User: The target is a cytosolic protein from Enterobacterales, possibly just one domain of it, and the binder is a 75-residue minibinder.

Target: MPPRDRKAFPNGRLSGGGHGQSGIKELELRDIEYNIEHTYPNGVRIGNIPNHASKGKRSGIGQSWFPEHWSDRDIENAGNAIWDSQNSTKIILPSGGTMASGNYGGVFIRVVKDPKGNGSIFPDNKIQP

Starting design: SSGEKIYDLIDELLPLYQAKDYKKALKVANKFQKEVKKYFKAGGDPSHQIQMFINIAKELKPYIKKMLKKEKAAQ

How does the binder sit?

Model: Mainly on its first and third helices. Binder Leu14, Tyr17, Ile56 and Leu60 cover the target's Ile91, Leu93 and Met99. Binder Met52 rests on target Phe122, Asp11 pairs with target Arg110, and Gln49 hydrogen-bonds to target Asp124 and Asn125. All structures and binding effects here are computed, not measured. Each design is compared with the parent, the best one so far.

User: Would Q18H/P46T/H48W/F53R be predicted to mature affinity?

Model: No, predicted affinity erodes, so the start remains the parent. The pose shifts, and binder His18 lacks the glutamine's hydrogen bond to the target's Lys90 backbone. Trp48 adds contact with target Phe122. Arg53 pairs with target Asp124 but puts positive charge beside Arg110, where phenylalanine packed, possibly at a cost.

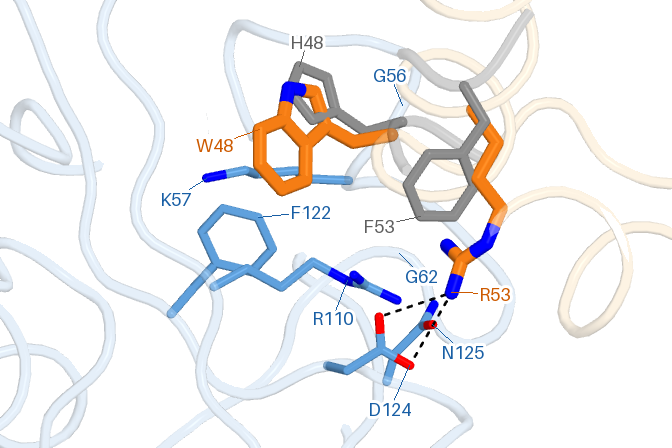
H48W and F53R near target Lys57, Arg110, Phe122 and Asp124, with old side chains gray, new ones orange and target residues blue. The close-ups each come from a single predicted structure, whose polar contacts are dashed; a bond that most other predictions lack is treated as absent in the text.

User: Classify the predicted effect of Q49N/M52I on binding.

Model: Increased, and this becomes the parent. In a shifted pose, the binder's shorter Asn49 gives up target Asp124 and hydrogen-bonds to His19, Ser64 and Asn125. Branched Ile52 keeps target Phe122 and adds Val112. Both plausibly fit more snugly, though their contributions can't be separated.

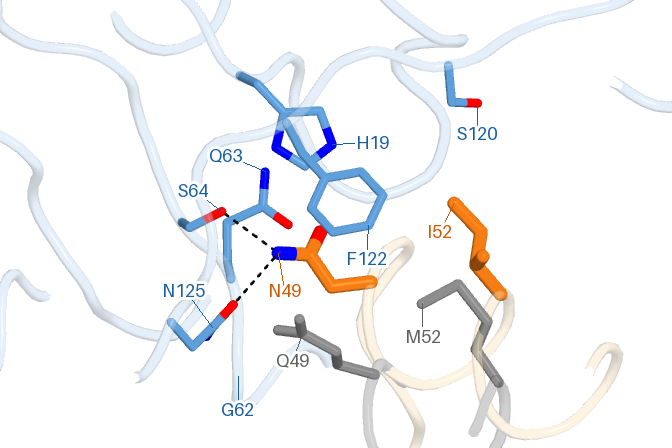
Q49N and M52I with target His19, Ser64, Phe122 and Asn125.

User: Does G3A/Y7F/A42G lose or gain predicted affinity?

Model: It gains, and the swaps carry forward. Binder Phe7 packs against target Gly62, Asn125 and Lys126 as the tyrosine did, without its hydrogen bonds. Ala3 has no lasting contact and Gly42 only grazes target Lys57, while binder Phe40 now reaches target Ile61. These contacts don't clearly explain the gain.

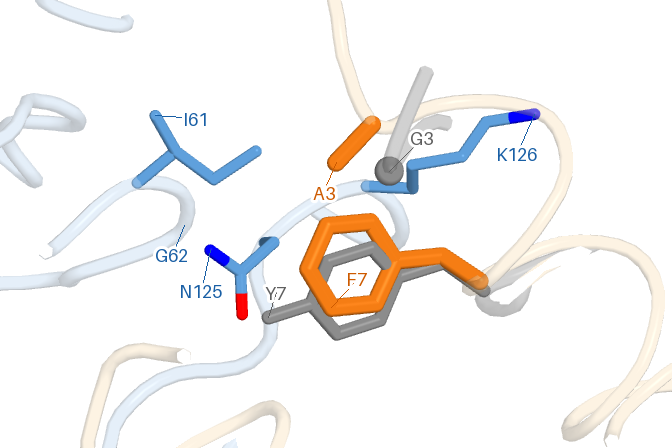
Y7F and G3A with target Ile61, Gly62, Asn125 and Lys126.

User: What binding outcome is expected for S1D/H48E?

Model: Likely comparable to the parent, which stays. Binder position 1 is off the interface either way. Glu48 keeps the histidine's hydrogen bonds to target His19 and Ser120 and adds one to the Gly17 backbone, suggesting that polar bonding matters more here than a ring.

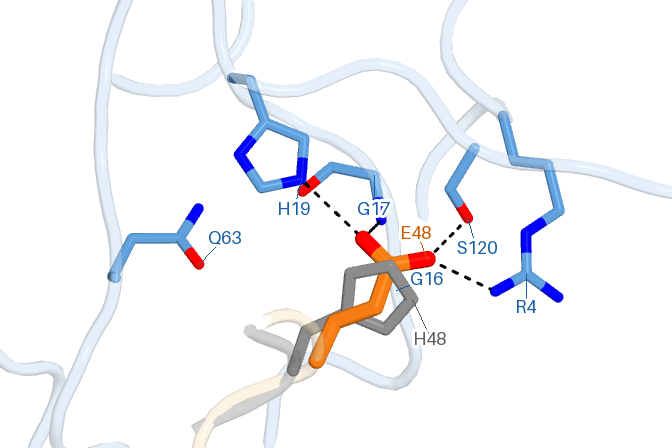
H48E with target Gly16, Gly17, His19 and Ser120.

User: Does D11A/D45N/F53L/L60K weaken the modelled interaction?

Model: Yes, severely, and no reliable pose emerges. The swaps remove the charges that paired binder Asp11 with target Arg110 and binder Asp45 with target Arg13. They also take away the ring lying on target Arg110 and Phe122, and put lysine where leucine met target Pro94. Any of these could contribute.

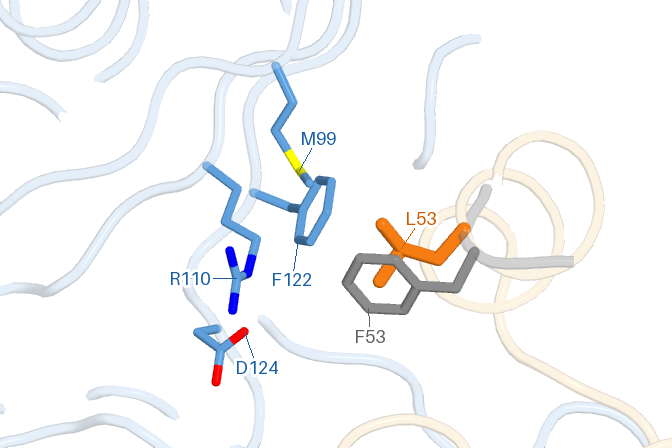
F53L laid onto the parent's pose, with target Met99, Arg110 and Phe122.

User: Should I expect E4V/N49D/I50S to leave binding intact?

Model: No, expect a change much for the worse, with a different pose. Binder Asp49 abandons target Ser64 and Asn125 for Lys57 and Ser120, perhaps because a carboxylate cannot donate hydrogen bonds as the amide does. Val4 also loses the salt bridge to target Lys126, and Ser50 the packing on target Ile61.

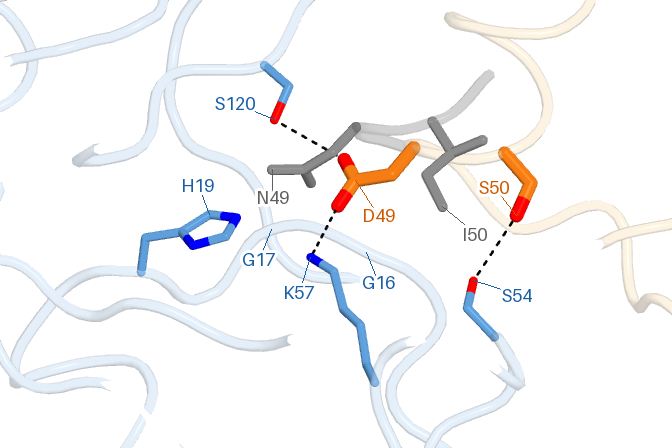
N49D and I50S with target Gly16, Ser54, Lys57 and Ser120, the old binder laid onto the new pose.

User: Would F7G/G43A count as affinity-maturing in the predictions?

Model: No, predicted affinity stays about flat and the parent stands. Binder Gly7 loses the ring's packing on target Gly62, Asn125 and Lys126, and Ala43 loses a backbone hydrogen bond to target Ser54. Binder Tyr17 gains contact with target Ile92 and Pro94, which may compensate. The ring at 7 appears dispensable.

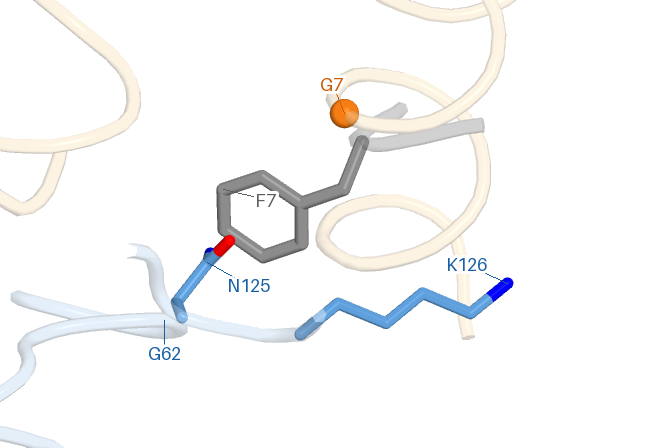
F7G with target Gly62, Asn125 and Lys126.

User: Is predicted binding increased, decreased or unchanged by D8R/G42I/E59M/Y63N?

Model: Sharply decreased. Binder Arg8 loses the aspartate's salt bridge to target Lys126. Met59 still lies along target Leu93, Pro94 and Ser95, but lacks the glutamate's hydrogen bonds to Ser95. Asn63 still meets target Pro94, and Ile42 has no stable contact. The lost polar pairings are a plausible cause.

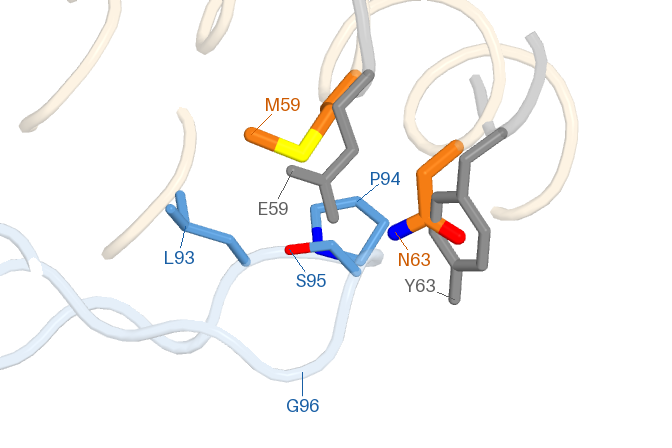
E59M and Y63N with target Leu93, Pro94 and Ser95.

User: Is Y17F/K41R/I52V/E59D predicted to lose or gain affinity?

Model: To lose heavily, with no dependable pose. The swaps look conservative, but binder Phe17 has no hydroxyl to bond with the target's Ile92 backbone. Val52 and Asp59 are each a carbon shorter, and may fall short of target Val112 and Ser95 respectively. Binder Lys41 only brushed the target.

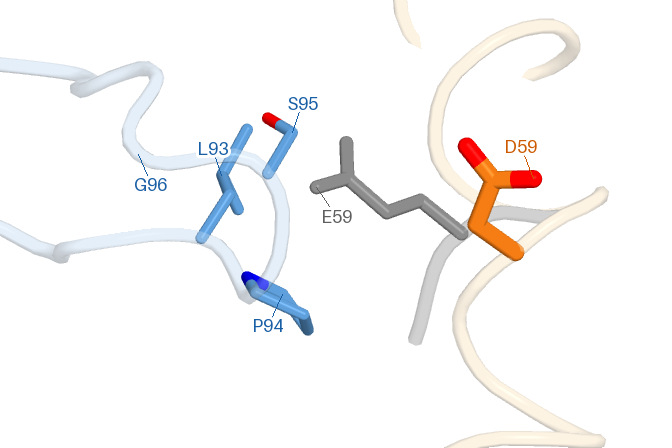
E59D laid onto the parent's pose, with target Leu93, Pro94 and Ser95.

User: Give the expected outcome of F7H/D8E/L14V.

Model: Likely far worse than the parent, with no trustworthy pose. Binder Val14 may be too short for the leucine's packing on target Ile91 and Met99, and valine suits helices less well. Glu8 keeps the charge that paired with target Lys126 but changes its reach. His7 replaces a seemingly dispensable ring, though it could bring its own penalty.

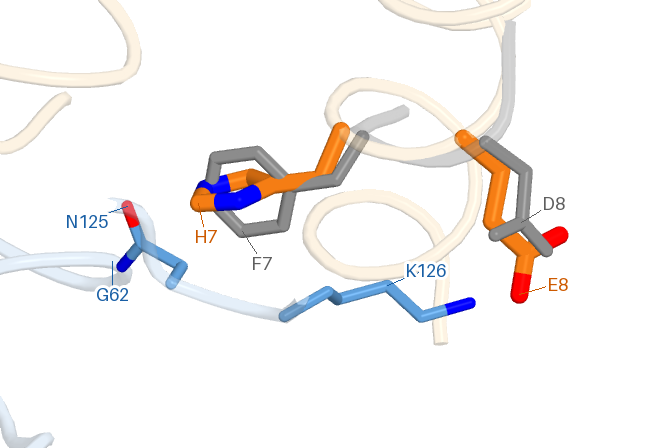
F7H and D8E laid onto the parent's pose, with target Gly62, Asn125 and Lys126.

User: Is D11Q/S47L predicted to weaken the interaction?

Model: Yes, it weakens it. Binder Gln11 holds target Arg110 by a hydrogen bond in place of a salt bridge. Ser47 nestled against target Gly60, Gly62 and Gln63 and bonded to the Ile61 and Gly62 backbone, whereas Leu47 makes no lasting contact. That spot probably suits a small polar residue.

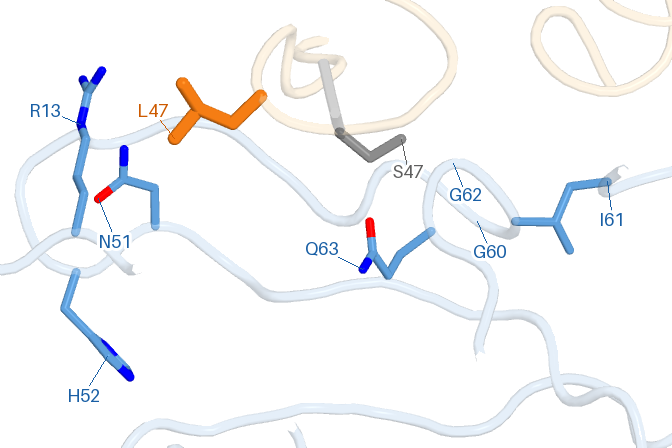
S47L with target Gly60, Ile61, Gly62 and Gln63.

User: Should E4D/F7Q/D8Q/Y39F leave predicted binding intact or change it?

Model: Change it, for the worse. Binder Asp4 and Gln8 both lose their predecessors' salt bridges to target Lys126, the likeliest cost. Gln7 picks up a hydrogen bond to target Asp124, while Phe39 keeps target Ile61 but leaves Arg58.

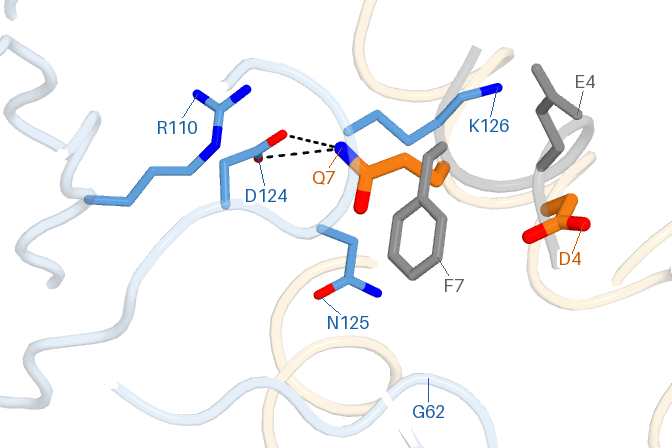
F7Q and E4D with target Asp124, Asn125 and Lys126.

User: Would F40L/G44A/D45Y/N55K be expected to mature affinity?

Model: Yes, predicted affinity rises, making this the parent. Binder Tyr45 trades the aspartate's salt bridge to target Arg13 for packing on Phe9, Arg13 and Leu14, and keeps the backbone bond to Gly60. Ala44 settles on target Arg58, while Leu40 leaves target Ile61 and Lys55 stays clear. The added nonpolar contact may explain the gain, but no swap is isolated.

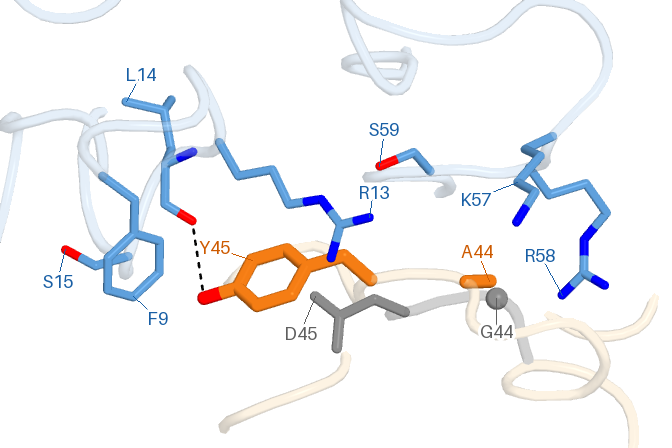
D45Y and G44A with target Phe9, Arg13, Leu14 and Arg58.

User: Classify how E4R/Y17M/Y39V/P46S affects predicted binding.

Model: Greatly decreased, and the pose differs. Binder Met17 keeps only target Ile91, losing Pro94 and the Ile92 backbone bond. Val39 loses both packing and backbone bonding to target Ile61. Arg4 pairs with target Asp124 but sits near the like-charged Arg110, and Ser46 hardly engages. Both tyrosines may have been anchors.

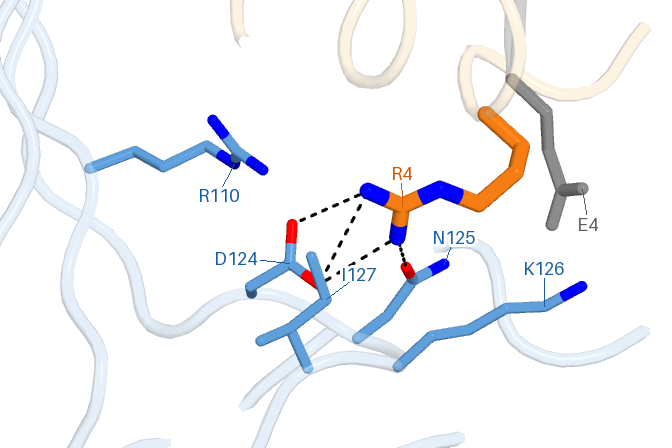
E4R with target Arg110, Asp124, Asn125 and Lys126, the old binder laid onto the new pose.

User: Does predicted affinity rise or fall with A3E/A44E/N49L?

Model: It falls steeply, and no convincing pose forms. The leucine side chain at binder 49 cannot make the asparagine's hydrogen bonds to target Ser64 and Asn125. The glutamates also add bulk and charge where alanines lay by target Ile61 and Arg58, so the cause may be shared.

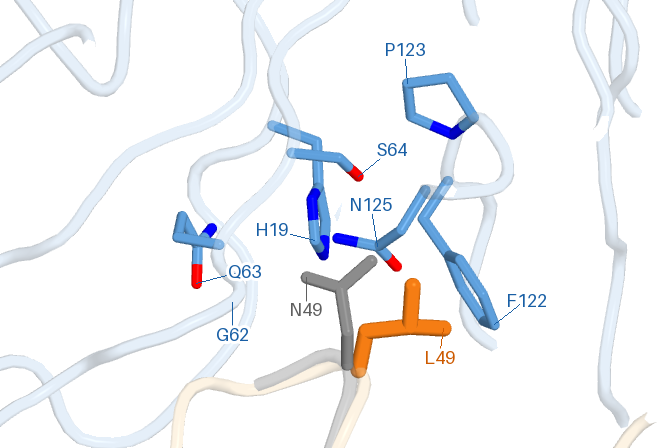
N49L laid onto the parent's pose, with target Gln63, Ser64 and Asn125.

User: What is the expected outcome of F7S/A44G/H48F/L60I?

Model: Likely impaired relative to the parent. Binder Phe48 loses the hydrogen bonds to target His19 and Ser120 that histidine and glutamate both make, a plausible cause. Gly44 loosens contact with target Arg58. Ser7 bonds to target Asn125 while binder Asn49 stops doing so, and Ile60 adds target Leu93.

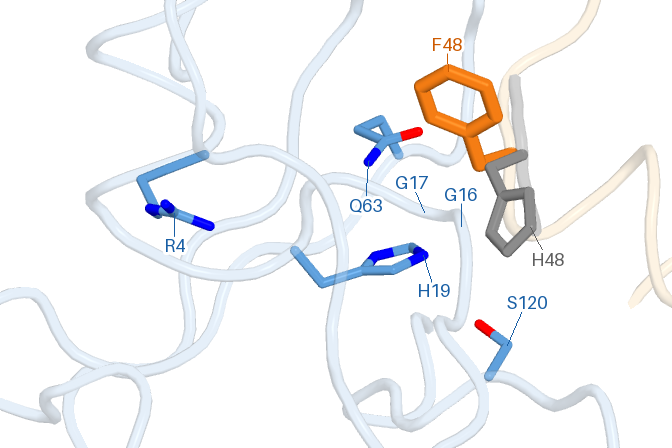
H48F with target Gly16, Gly17, His19 and Ser120.

User: Does L40D/S47I/H48T/L60N weaken the computed interaction?

Model: Yes, drastically, leaving no credible pose. Binder Ile47 puts bulk where serine hugged the target's Gly60 to Gln63 stretch, and Thr48 may be too short to reach target His19 and Ser120. Asn60 makes a nonpolar contact with target Pro94 polar. Asp40 replaces a residue with no steady hold on the target.

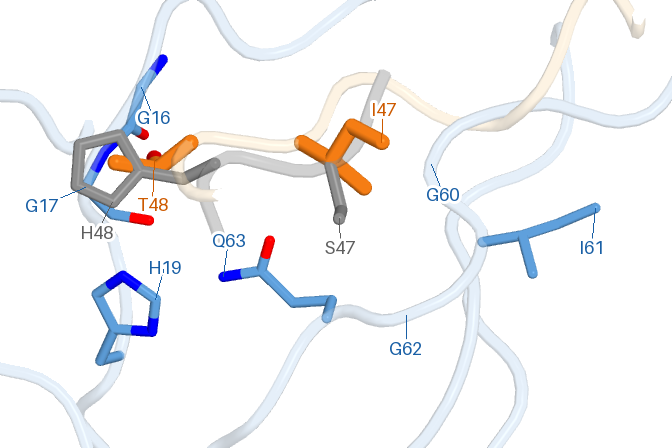
H48T and S47I laid onto the parent's pose, with target His19, Gly60, Ile61 and Gln63.

User: Which design is best overall?

Model: The one combining Q49N/M52I, G3A/Y7F/A42G and F40L/G44A/D45Y/N55K. Its predicted binding is far better than the start's, and its interface is modelled with confidence.

Final design: SSAEKIFDLIDELLPLYQAKDYKKALKVANKFQKEVKKYLKGGAYPSHNIQIFIKIAKELKPYIKKMLKKEKAAQ

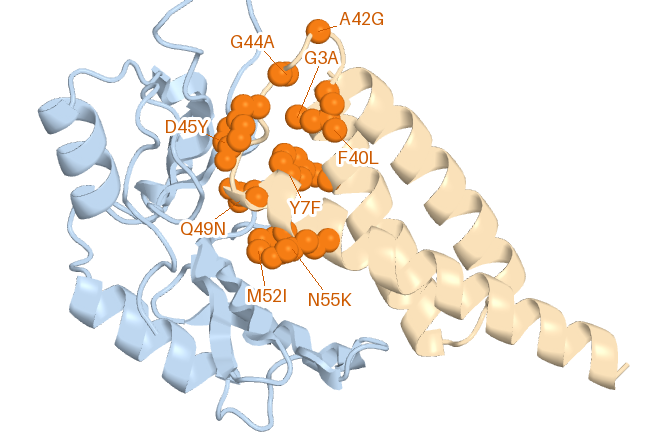
The final complex, target pale blue and binder pale orange, with side chains that differ from the start as orange spheres.

User: What does this target want from a binder?

Model: The predictions favor a close polar fit at binder 47 to 49: a small serine against the target's Gly60 to Gln63 backbone, histidine or glutamate reaching target His19 and Ser120, and asparagine bonding to target Ser64 and Asn125.

Around that, they favor nonpolar packing by binder Leu14 on target Ile91 and Met99, Ile52 and Phe53 on target Phe122, Leu60 on target Pro94, and Tyr45 on target Phe9, Arg13 and Leu14. Binder Tyr17 and Tyr39 both pack and bond to the backbone, at target Ile92 and Ile61 respectively. Acidic binder residues at 8, 11 and 59 suit target Lys126, Arg110 and Ser95 in turn. Binder positions 1 and 7 look more forgiving.

The predictions argue against bulk at binder 47, large hydrophobic rings at 48, aspartate or leucine at 49, shorter side chains at 14, 52 and 59, and positive charge beside target Arg110. Since every design combines swaps, these preferences are inferences about each position.